Biochemist: Our target is ZapA from Pseudomonadota, a cell division protein, and the binder is a nanobody.

Target sequence: MVELPIGKSLYKITCETSEKEKLLYLAAKLNKRVNELSLSLKNADEKTLLVIAALTLEEELEHNDISEQEDEEKLNEQDMYDAVSENMENIADTIEKLIVKIQNY

Starting nanobody: QVQLQESGGGLVQPGGSLRLSCAASGSSSPVLVMGWYRQAPGKQRELVAAIIIDGFADYADSVKGRFTISRDNAKNTVYLQMNSLKPEDTAVYYCTALYDDRPYPYWGQGTQVTVSS

This is the structural model for those sequences.
């Protein structure tokens, strides 16, 4: 078992002893996101900050998949670049609107 | 090239104390996690303690209350204060560092700690 400091809490996770250091490393990276969100979302509780962090990570995973696709399709590069840029703006706008709704709840 | 430099090992009597140090150099990236492992003859290497950049520490049950891990972020240096040492603590102690920009640990060469009458 390992205790992971994220936000203002300790999260207990069952793990093998050999996994502890890596989990502490991943928790430190996640905690950077949570602390940054906490500065922007002063009224959000920690569950909400974690949900937003997870949504942001899912968006980043989707963006990385799109970027890998563009590297393989060079002749359509400009069209794909325009589509990715608009998609990223729409996703960022959606996340921002969600953050505002959470702040006003 | 990242280098980890360990120091502070030696021979000590049971009940005695030692302080290990390990400095990480060779990269400007932040070190998110630093730790100490140990390996006794004929045994598997085991995590002794780890400390994250904000100061939170985790300990093996066998050393809780006797060992204290700390770090100096300005020097990228981790320390292990070992008190109330027992013969069971005899091992080679290895320092580790996990950098923000890469997913695998760097290891020191190890320093011998021997607890014996």
């Amino acid at each position: 078992m390992v205790e992971l400091p994220i936000g203002k809490s300790l999260y207990k996770i069952t793990c093998e002893t050999s996994e502890k250091e890596k989990l502490l490393y991943l928790a430190a990276k996640l905690n950077k996101r949570v602390n940054e969100l906490s500065l922007s979302l002063k009224n959000a509780d920690e569950k909400t900050l974690l949900v937003i962090a997870a949504l942001t990570l899912e968006e980043e995973l989707e963006h990385n998949d799109i970027s890998e696709q563009e590297d393989e399709e060079k002749l359509n590069e400009q069209d794909m670049y325009d589509a990715v840029s608009e998609n990223m703006e729409n996703i960022a706008d959606t996340i921002e609107k969600l953050i505002v709704k959470i702040q006003n709840y | 090239q990242v280098q980890l430099q360990e120091s502070g090992g030696g021979l000590v009597q049971p009940g005695g104390s030692l302080r290990l140090s390990c400095a990480a150099s060779g990269s400007s990236s932040p070190v998110l996690v630093m730790g100490w492992y140990r390996q006794a003859p004929g045994k598997q290497r085991e995590l002794v303690a780890a400390i994250i950049i904000d100061g939170f520490a985790d300990y093996a049950d066998s050393v809780k209350g006797r060992f204290t891990i700390s770090r100096d972020n300005a020097k990228n240096t981790v320390y292990l204060q070992m008190n109330s040492l027992k013969p069971e603590d005899t091992a080679v102690y290895y320092c580790t560092a996990l950098y923000d920009d890469r997913p695998y640990p760097y290891w020191g060469q190890g320093t011998q700690v021997t607890v014996s009458s």

Where is the site?

Structural biologist: On a helical stretch of ZapA from Thr17 to Lys32, plus its strand residues Val2, Glu3, Pro5 and Leu10. Numbering is sequential along each chain, with no antibody scheme. Every structure and binding outcome here is computed, and none is measured.

Biochemist: All changes are in the nanobody, and the starting design is the current lead. What about Val33 to Ile with Asp101 to Leu?

Structural biologist: Predicted affinity is far lower. Val33 in CDR1 rests against target Leu24 and Tyr25, while Asp101 in CDR3 only grazes that tyrosine. Ile might crowd a snug spot, but the variant has no reliable pose to confirm it.

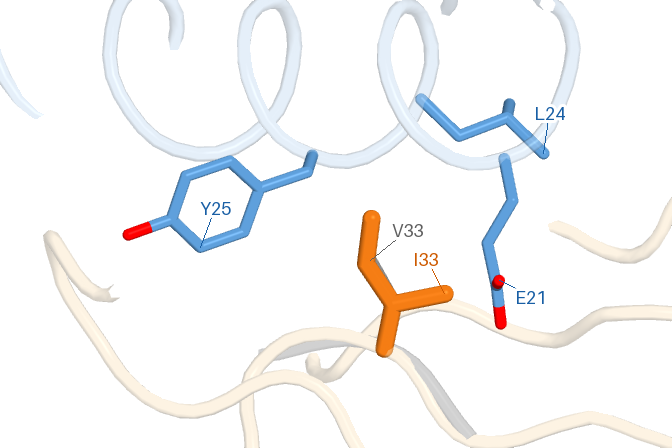
Val33 to Ile overlaid on the lead's pose near target Glu21, Leu24 and Tyr25, with the old side chain gray, the new orange and target residues blue. Only one of the repeated predictions is pictured each time, with dashes for its possible hydrogen bonds; a bond that most other predictions lack is treated as absent in the text.

Biochemist: Leu32 to Trp and Asp58 to Trp?

Structural biologist: They are predicted to weaken binding sharply. Leu32 in CDR1 nestles against target Tyr25, Ala28 and Lys29, and Asp58 in CDR2 forms a salt bridge with target Lys20. The new placement is uncertain, but Trp adds bulk at both positions and cannot supply that charge.

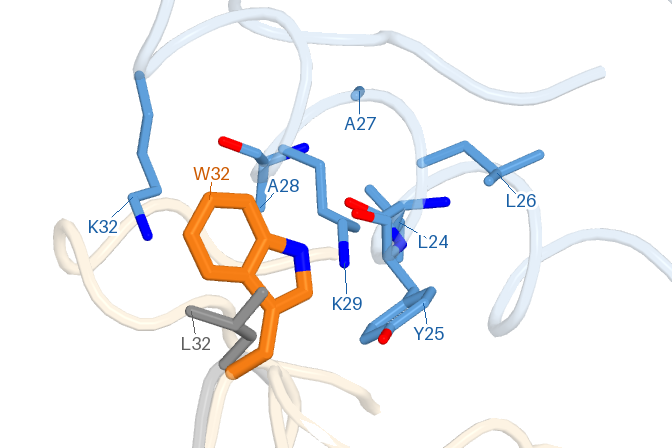
Leu32 to Trp overlaid near target Tyr25, Ala28 and Lys29.

Biochemist: In CDR3, Tyr99 to Asp and Pro103 to Leu?

Structural biologist: The pair comes out behind in the prediction. Position 99 keeps its backbone hydrogen bond to target Tyr25, and Leu103 gains contact with target Lys22 and Tyr25. However, the binder's Leu32 loses target Ala28 and its Val33 loses target Leu24, so the local gain may cost the fit of CDR1.

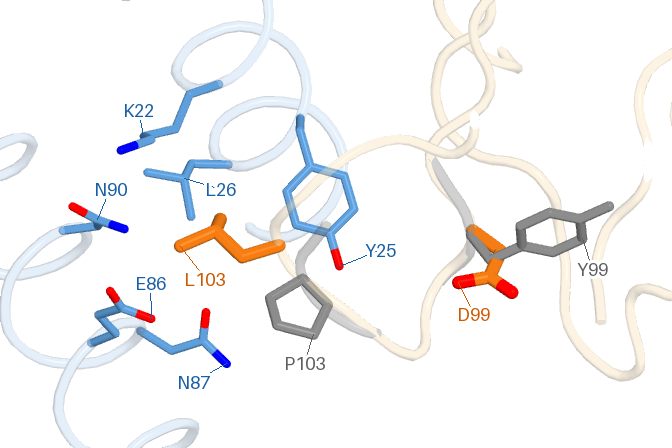
Pro103 to Leu and Tyr99 to Asp in the new pose, with target Lys22, Tyr25 and Leu26.

Biochemist: Gly35 to Lys, Ala50 to Gly, Phe56 to Pro and Leu98 to Tyr?

Structural biologist: These are computed to be highly unfavorable, with no dependable pose. Phe56 in CDR2 spans target Glu3, Pro5, Leu10 and Leu24, and Leu98 in CDR3 lies against target Glu21 and Tyr25. The other two hardly reach ZapA. Losing the broad Phe ring is one plausible cause.

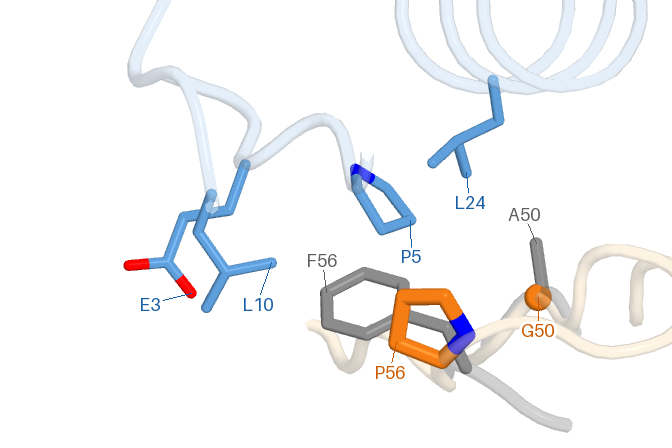
Phe56 to Pro and Ala50 to Gly overlaid near target Glu3, Pro5, Leu10 and Leu24.

Biochemist: Asp58 to Arg, Thr96 to Met, Asp101 to Asn and Arg102 to Leu?

Structural biologist: Predicted affinity falls steeply, and the complex is poorly defined. Arg58 would put a positive charge beside target Lys20, and Met96 lacks the hydroxyl with which Thr can hydrogen-bond to target Glu21. Either could matter, though the four changes cannot be separated.

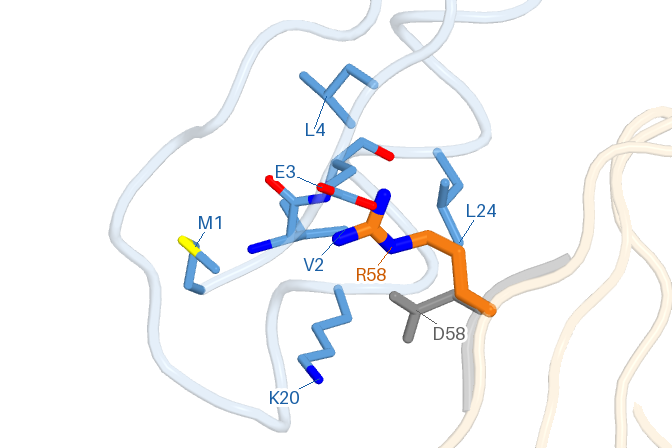
Asp58 to Arg overlaid near target Glu3, Lys20 and Leu24.

Biochemist: What happens with Phe56 to Pro and Leu98 to Pro?

Structural biologist: That variant finishes far behind in the prediction, with no convincing placement. Both original side chains cover target surface. Proline reaches less far and restricts the backbone, so it may disturb loop shape as well as packing.

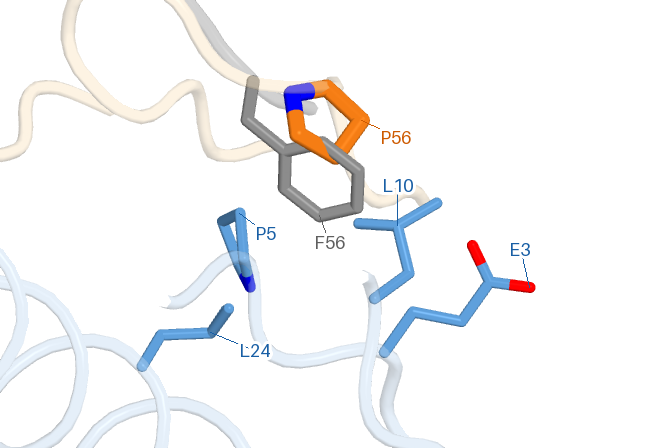
Phe56 to Pro with target Glu3, Pro5, Leu10 and Leu24.

Biochemist: Phe56 to Ile and Pro103 to Ala?

Structural biologist: Binding is predicted to weaken greatly, and the pose is unreliable. Ile is hydrophobic, but may not span the target's strands and helix as a flat ring does. Pro103 only brushes target Tyr25, though replacing it could loosen CDR3.

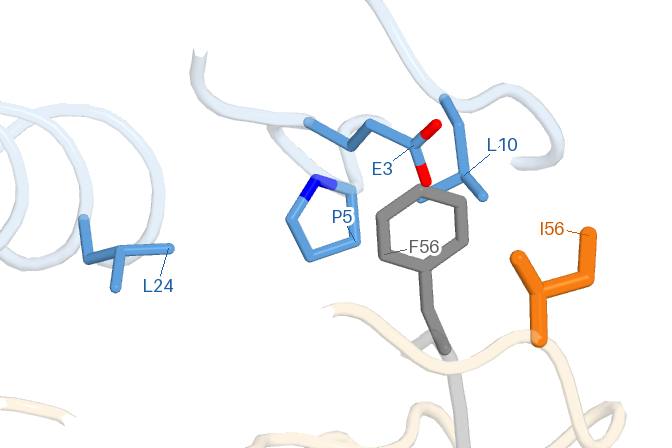
Phe56 to Ile with target Glu3, Pro5, Leu10 and Leu24.

Biochemist: Leu32 to Phe with Val33 to Trp?

Structural biologist: Computed affinity is much lower. The original aliphatic pair fits against the target helix around Tyr25. I suspect two rings are too bulky there, although no trustworthy pose emerges to show a clash.

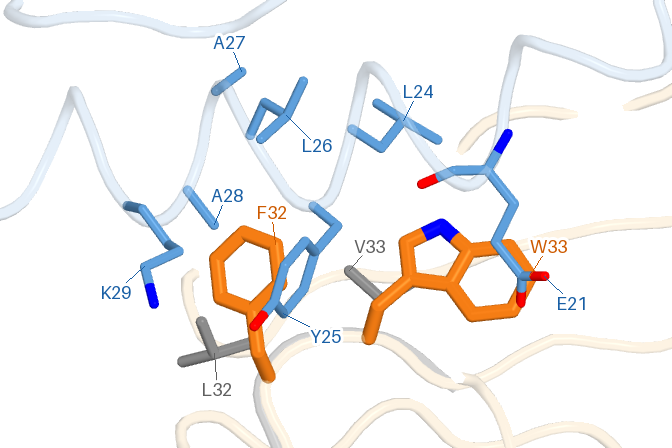
Leu32 to Phe and Val33 to Trp overlaid near target Leu24, Tyr25, Ala28 and Lys29.

Biochemist: Asp58 to Tyr, Thr96 to Asn, Leu98 to Val and Pro103 to Met?

Structural biologist: The set is computed to be strongly unfavorable, and its docking is unresolved. It removes the charge facing target Lys20 and alters two partners of target Glu21, so several contacts could suffer together.

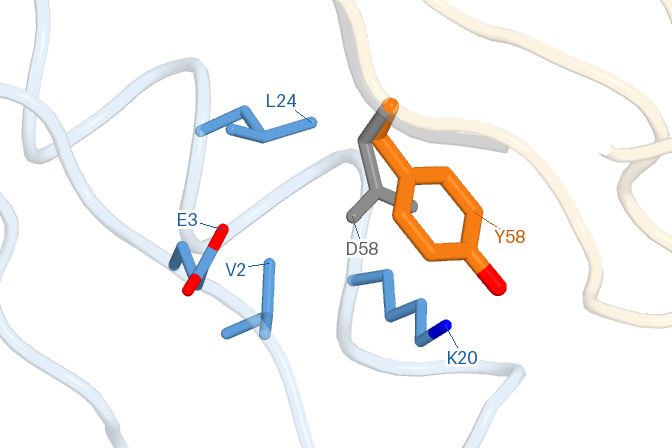
Asp58 to Tyr overlaid near target Val2, Glu3, Lys20 and Leu24.

Biochemist: Asp54 to Asn, Phe56 to Met, Asp58 to Tyr and Pro105 to Lys?

Structural biologist: Predicted affinity drops a long way, leaving no credible pose. Asp54 and Pro105 only skim target Asn31 and Glu21, respectively. The likelier causes are losing the ring at 56 and the salt bridge at 58.

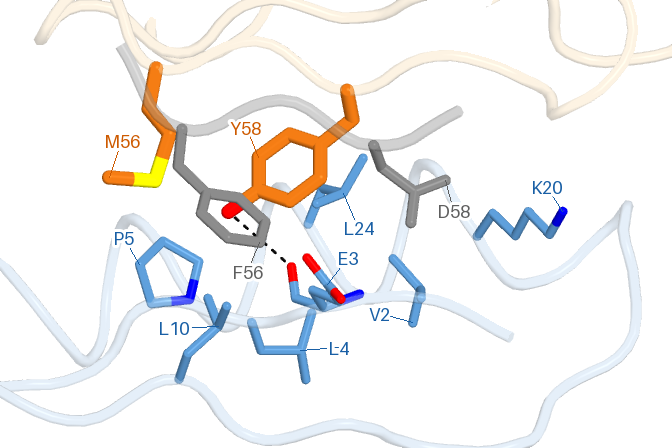
Asp58 to Tyr and Phe56 to Met with target Glu3, Pro5, Leu10, Lys20 and Leu24.

Biochemist: How do Phe56 to Tyr and Leu98 to Gly fare?

Structural biologist: They come out about level in the prediction. Tyr56 keeps the ring's contacts and adds a hydrogen bond to target Glu3. Gly98 gives up Leu's packing, but the binder's Ala50 and Tyr104 now meet target Glu21, the latter with a hydrogen bond. Meanwhile, its Val33 loses target Leu24, and its Asp100 loses backbone bonds to target Tyr25 and Lys29. Gains and losses seem to cancel, and the starting design remains the current lead.

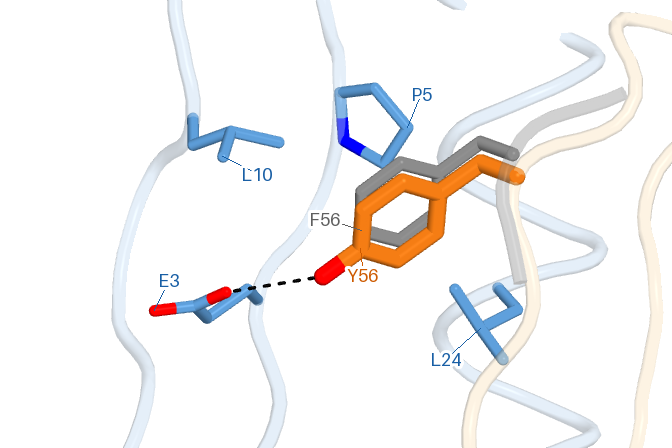
Phe56 to Tyr with target Glu3, Pro5, Leu10 and Leu24.

Biochemist: Asp100 to Lys and Arg102 to Gly?

Structural biologist: This pair is predicted to weaken binding. Asp100 in CDR3 forms salt bridges with target Lys29 and Lys32, so Lys would probably be repelled. Gly could also relax the backbone where Arg102 hydrogen-bonds to target Tyr25. The new arrangement is too uncertain to tell.

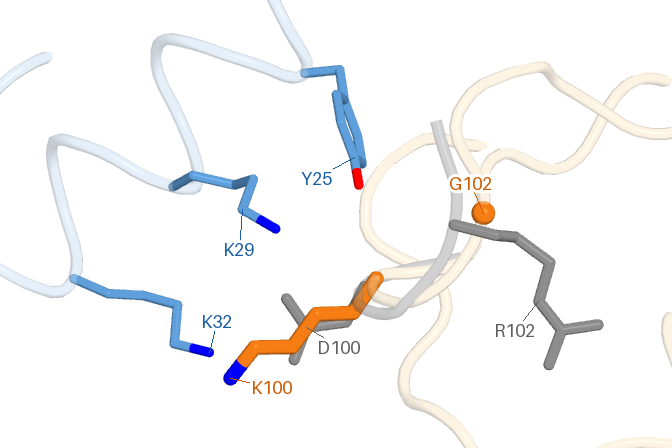
Asp100 to Lys and Arg102 to Gly overlaid near target Tyr25, Lys29 and Lys32.

Biochemist: Leu32 to Tyr and Val33 to Ile?

Structural biologist: They land far behind in the prediction, without a settled pose. Both enlarge side chains already touching the target helix. As with the earlier changes here, crowding is a reasonable inference, though neither position is varied alone.

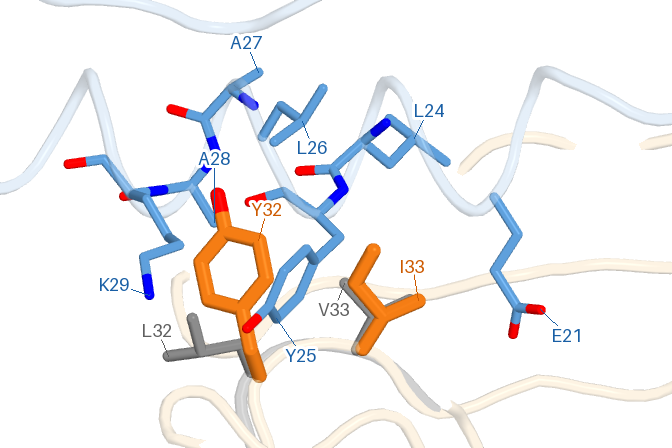
Leu32 to Tyr and Val33 to Ile overlaid near target Leu24, Tyr25, Ala28 and Lys29.

Biochemist: Ile52 to Val, Tyr59 to Gly, Tyr99 to Trp and Pro103 to Ala?

Structural biologist: Predicted affinity is much lower, and the binder's position is unclear. Ile52 in CDR2 touches target Pro5 and Leu24, Tyr99 bonds to target Tyr25 through its backbone, and the other two make glancing contact. These contacts don't single out a cause.

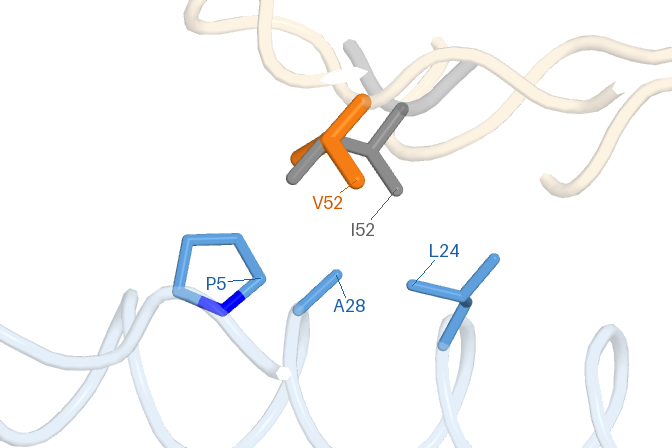
Ile52 to Val with target Pro5, Leu24 and Ala28.

Biochemist: Leu98 to Phe and Arg102 to Phe?

Structural biologist: Together they are predicted to strengthen binding, and this becomes the current lead. Phe98 keeps target Glu21 and Tyr25 and also reaches target Lys22. Phe102 loses the backbone bond to target Tyr25, while the binder's Pro103 now has one to target Lys22. Wider packing may help, as may removing a positive charge near a lysine-rich helix.

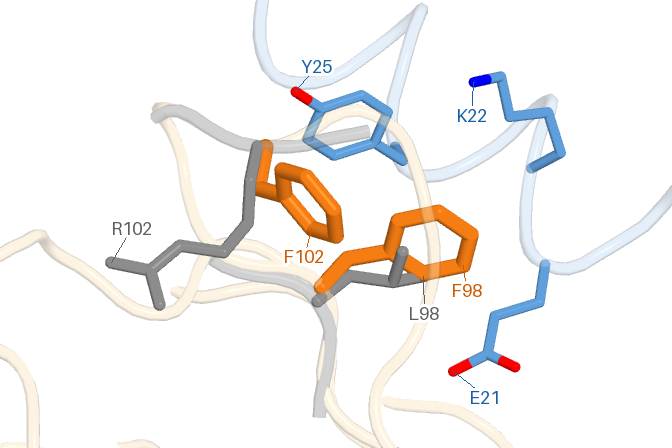
Leu98 to Phe and Arg102 to Phe with target Glu21, Lys22 and Tyr25.

Biochemist: From there, Phe102 to Ile and Pro103 to Tyr?

Structural biologist: That is computed to be very unfavorable. Yet Ile102 regains the backbone bond to target Tyr25, and Tyr103 keeps the one to target Lys22 while leaning on target Tyr25 and Lys29. The contacts don't explain the loss. Perhaps proline's rigidity supports the loop.

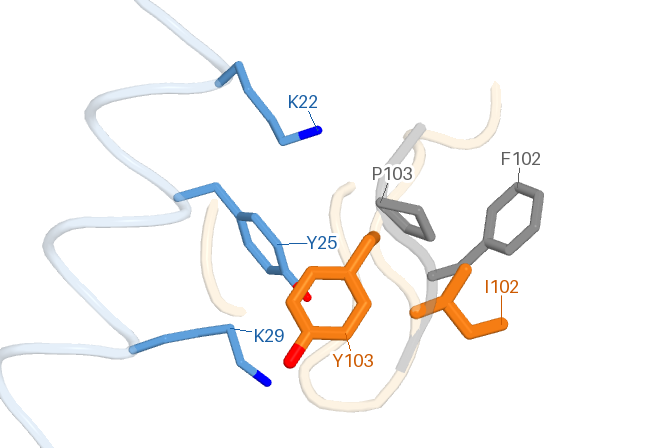
Pro103 to Tyr and Phe102 to Ile with target Lys22, Tyr25 and Lys29.

Biochemist: Ala50 to Arg with Pro103 to Tyr?

Structural biologist: Binding is predicted to weaken severely, and no firm pose appears. Ala50 in CDR2 sits at the edge of target Leu24, where a long, charged side chain may fit poorly. The loss of Pro103 could also contribute.

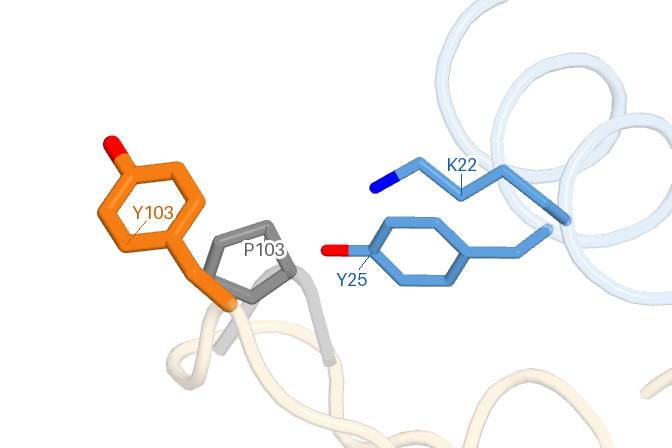
Pro103 to Tyr overlaid near target Lys22 and Tyr25.

Biochemist: Ala50 to Leu, Ile52 to Val, Asp54 to Asn and Phe98 back to Leu?

Structural biologist: Predicted affinity is higher, making this the current lead. Leu50 meets target Lys20, Glu21 and Leu24, where Ala hardly reached, and the binder's Leu47 gains target Thr17. Val52 keeps target Leu24 but releases Pro5, and Asn54 stays peripheral. Leu98 gives up target Lys22, and the binder's Val33 loses a contact with target Glu21. Filling space at 50 is an appealing explanation, but the four changes share the credit.

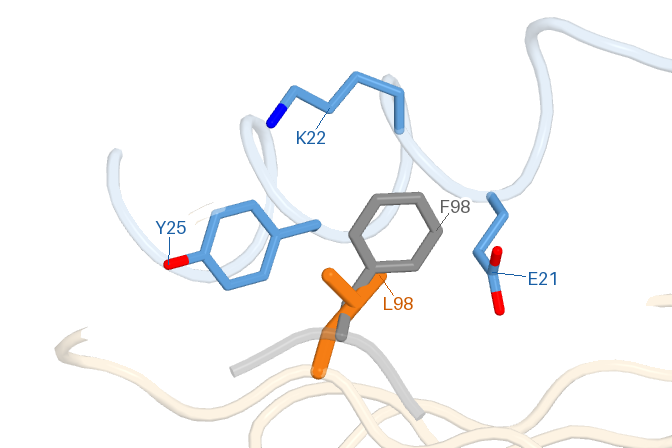
Phe98 to Leu with target Glu21, Lys22 and Tyr25.

Biochemist: Leu50 to Ile and Asp101 to Glu?

Structural biologist: The variant falls far behind in the prediction and cannot be placed with confidence. Ile branches closer to the backbone, which may spoil Leu's fit against target Lys20, Glu21 and Leu24. Asp101 scarcely meets target Tyr25, but every variant replacing it fares badly, so it may matter too.

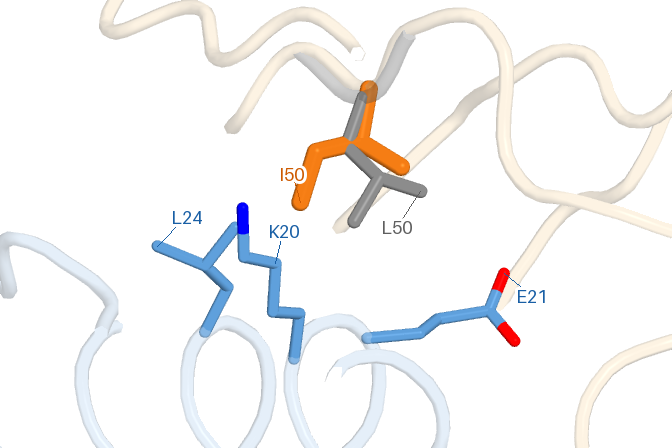
Leu50 to Ile overlaid near target Lys20, Glu21 and Leu24.

Biochemist: Which design is best overall?

Structural biologist: The one carrying Ala50 to Leu, Ile52 to Val, Asp54 to Asn and Arg102 to Phe. It comes out far ahead of the start in the prediction, with moderate confidence in its interface.

Final nanobody: QVQLQESGGGLVQPGGSLRLSCAASGSSSPVLVMGWYRQAPGKQRELVALIVINGFADYADSVKGRFTISRDNAKNTVYLQMNSLKPEDTAVYYCTALYDDFPYPYWGQGTQVTVSS

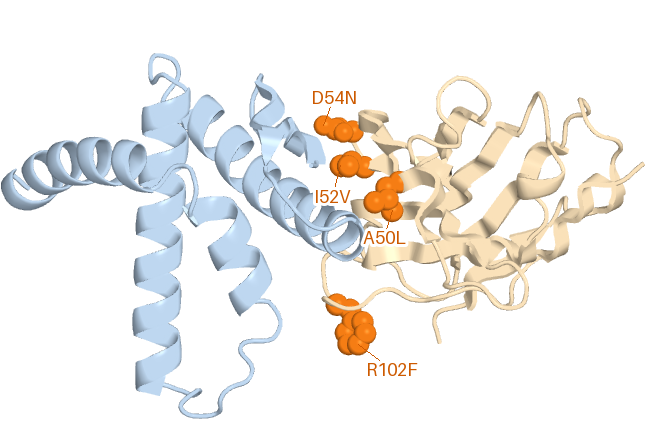
The final complex, with the target pale blue, the binder pale orange and side chains that differ from the start as orange spheres.

Biochemist: So what does this target want from a binder?

Structural biologist: The predictions favor aliphatic side chains around target Leu24 and Tyr25, supplied by the binder's Leu32, Val33, Leu50, Val52 and Leu98, though 98 allows some variation. They favor an aromatic ring at 56, bridging the target's strands and helix. Around that core, the binder's Asp58 pairs with target Lys20, its Asp100 with target Lys29 and Lys32, and its Tyr37 and Thr96 hydrogen-bond to target Glu21. In CDR3, the favored design has Phe102 and Pro103, with backbone bonds from the loop to target Lys22, Tyr25 and Lys29.

Since changes always come in groups, the position-by-position advice is inferred. The predictions argue against enlarging 32 or 33, losing the ring at 56, removing or reversing the charges at 58 and 100, and replacing Pro103, even when the replacement makes more contacts.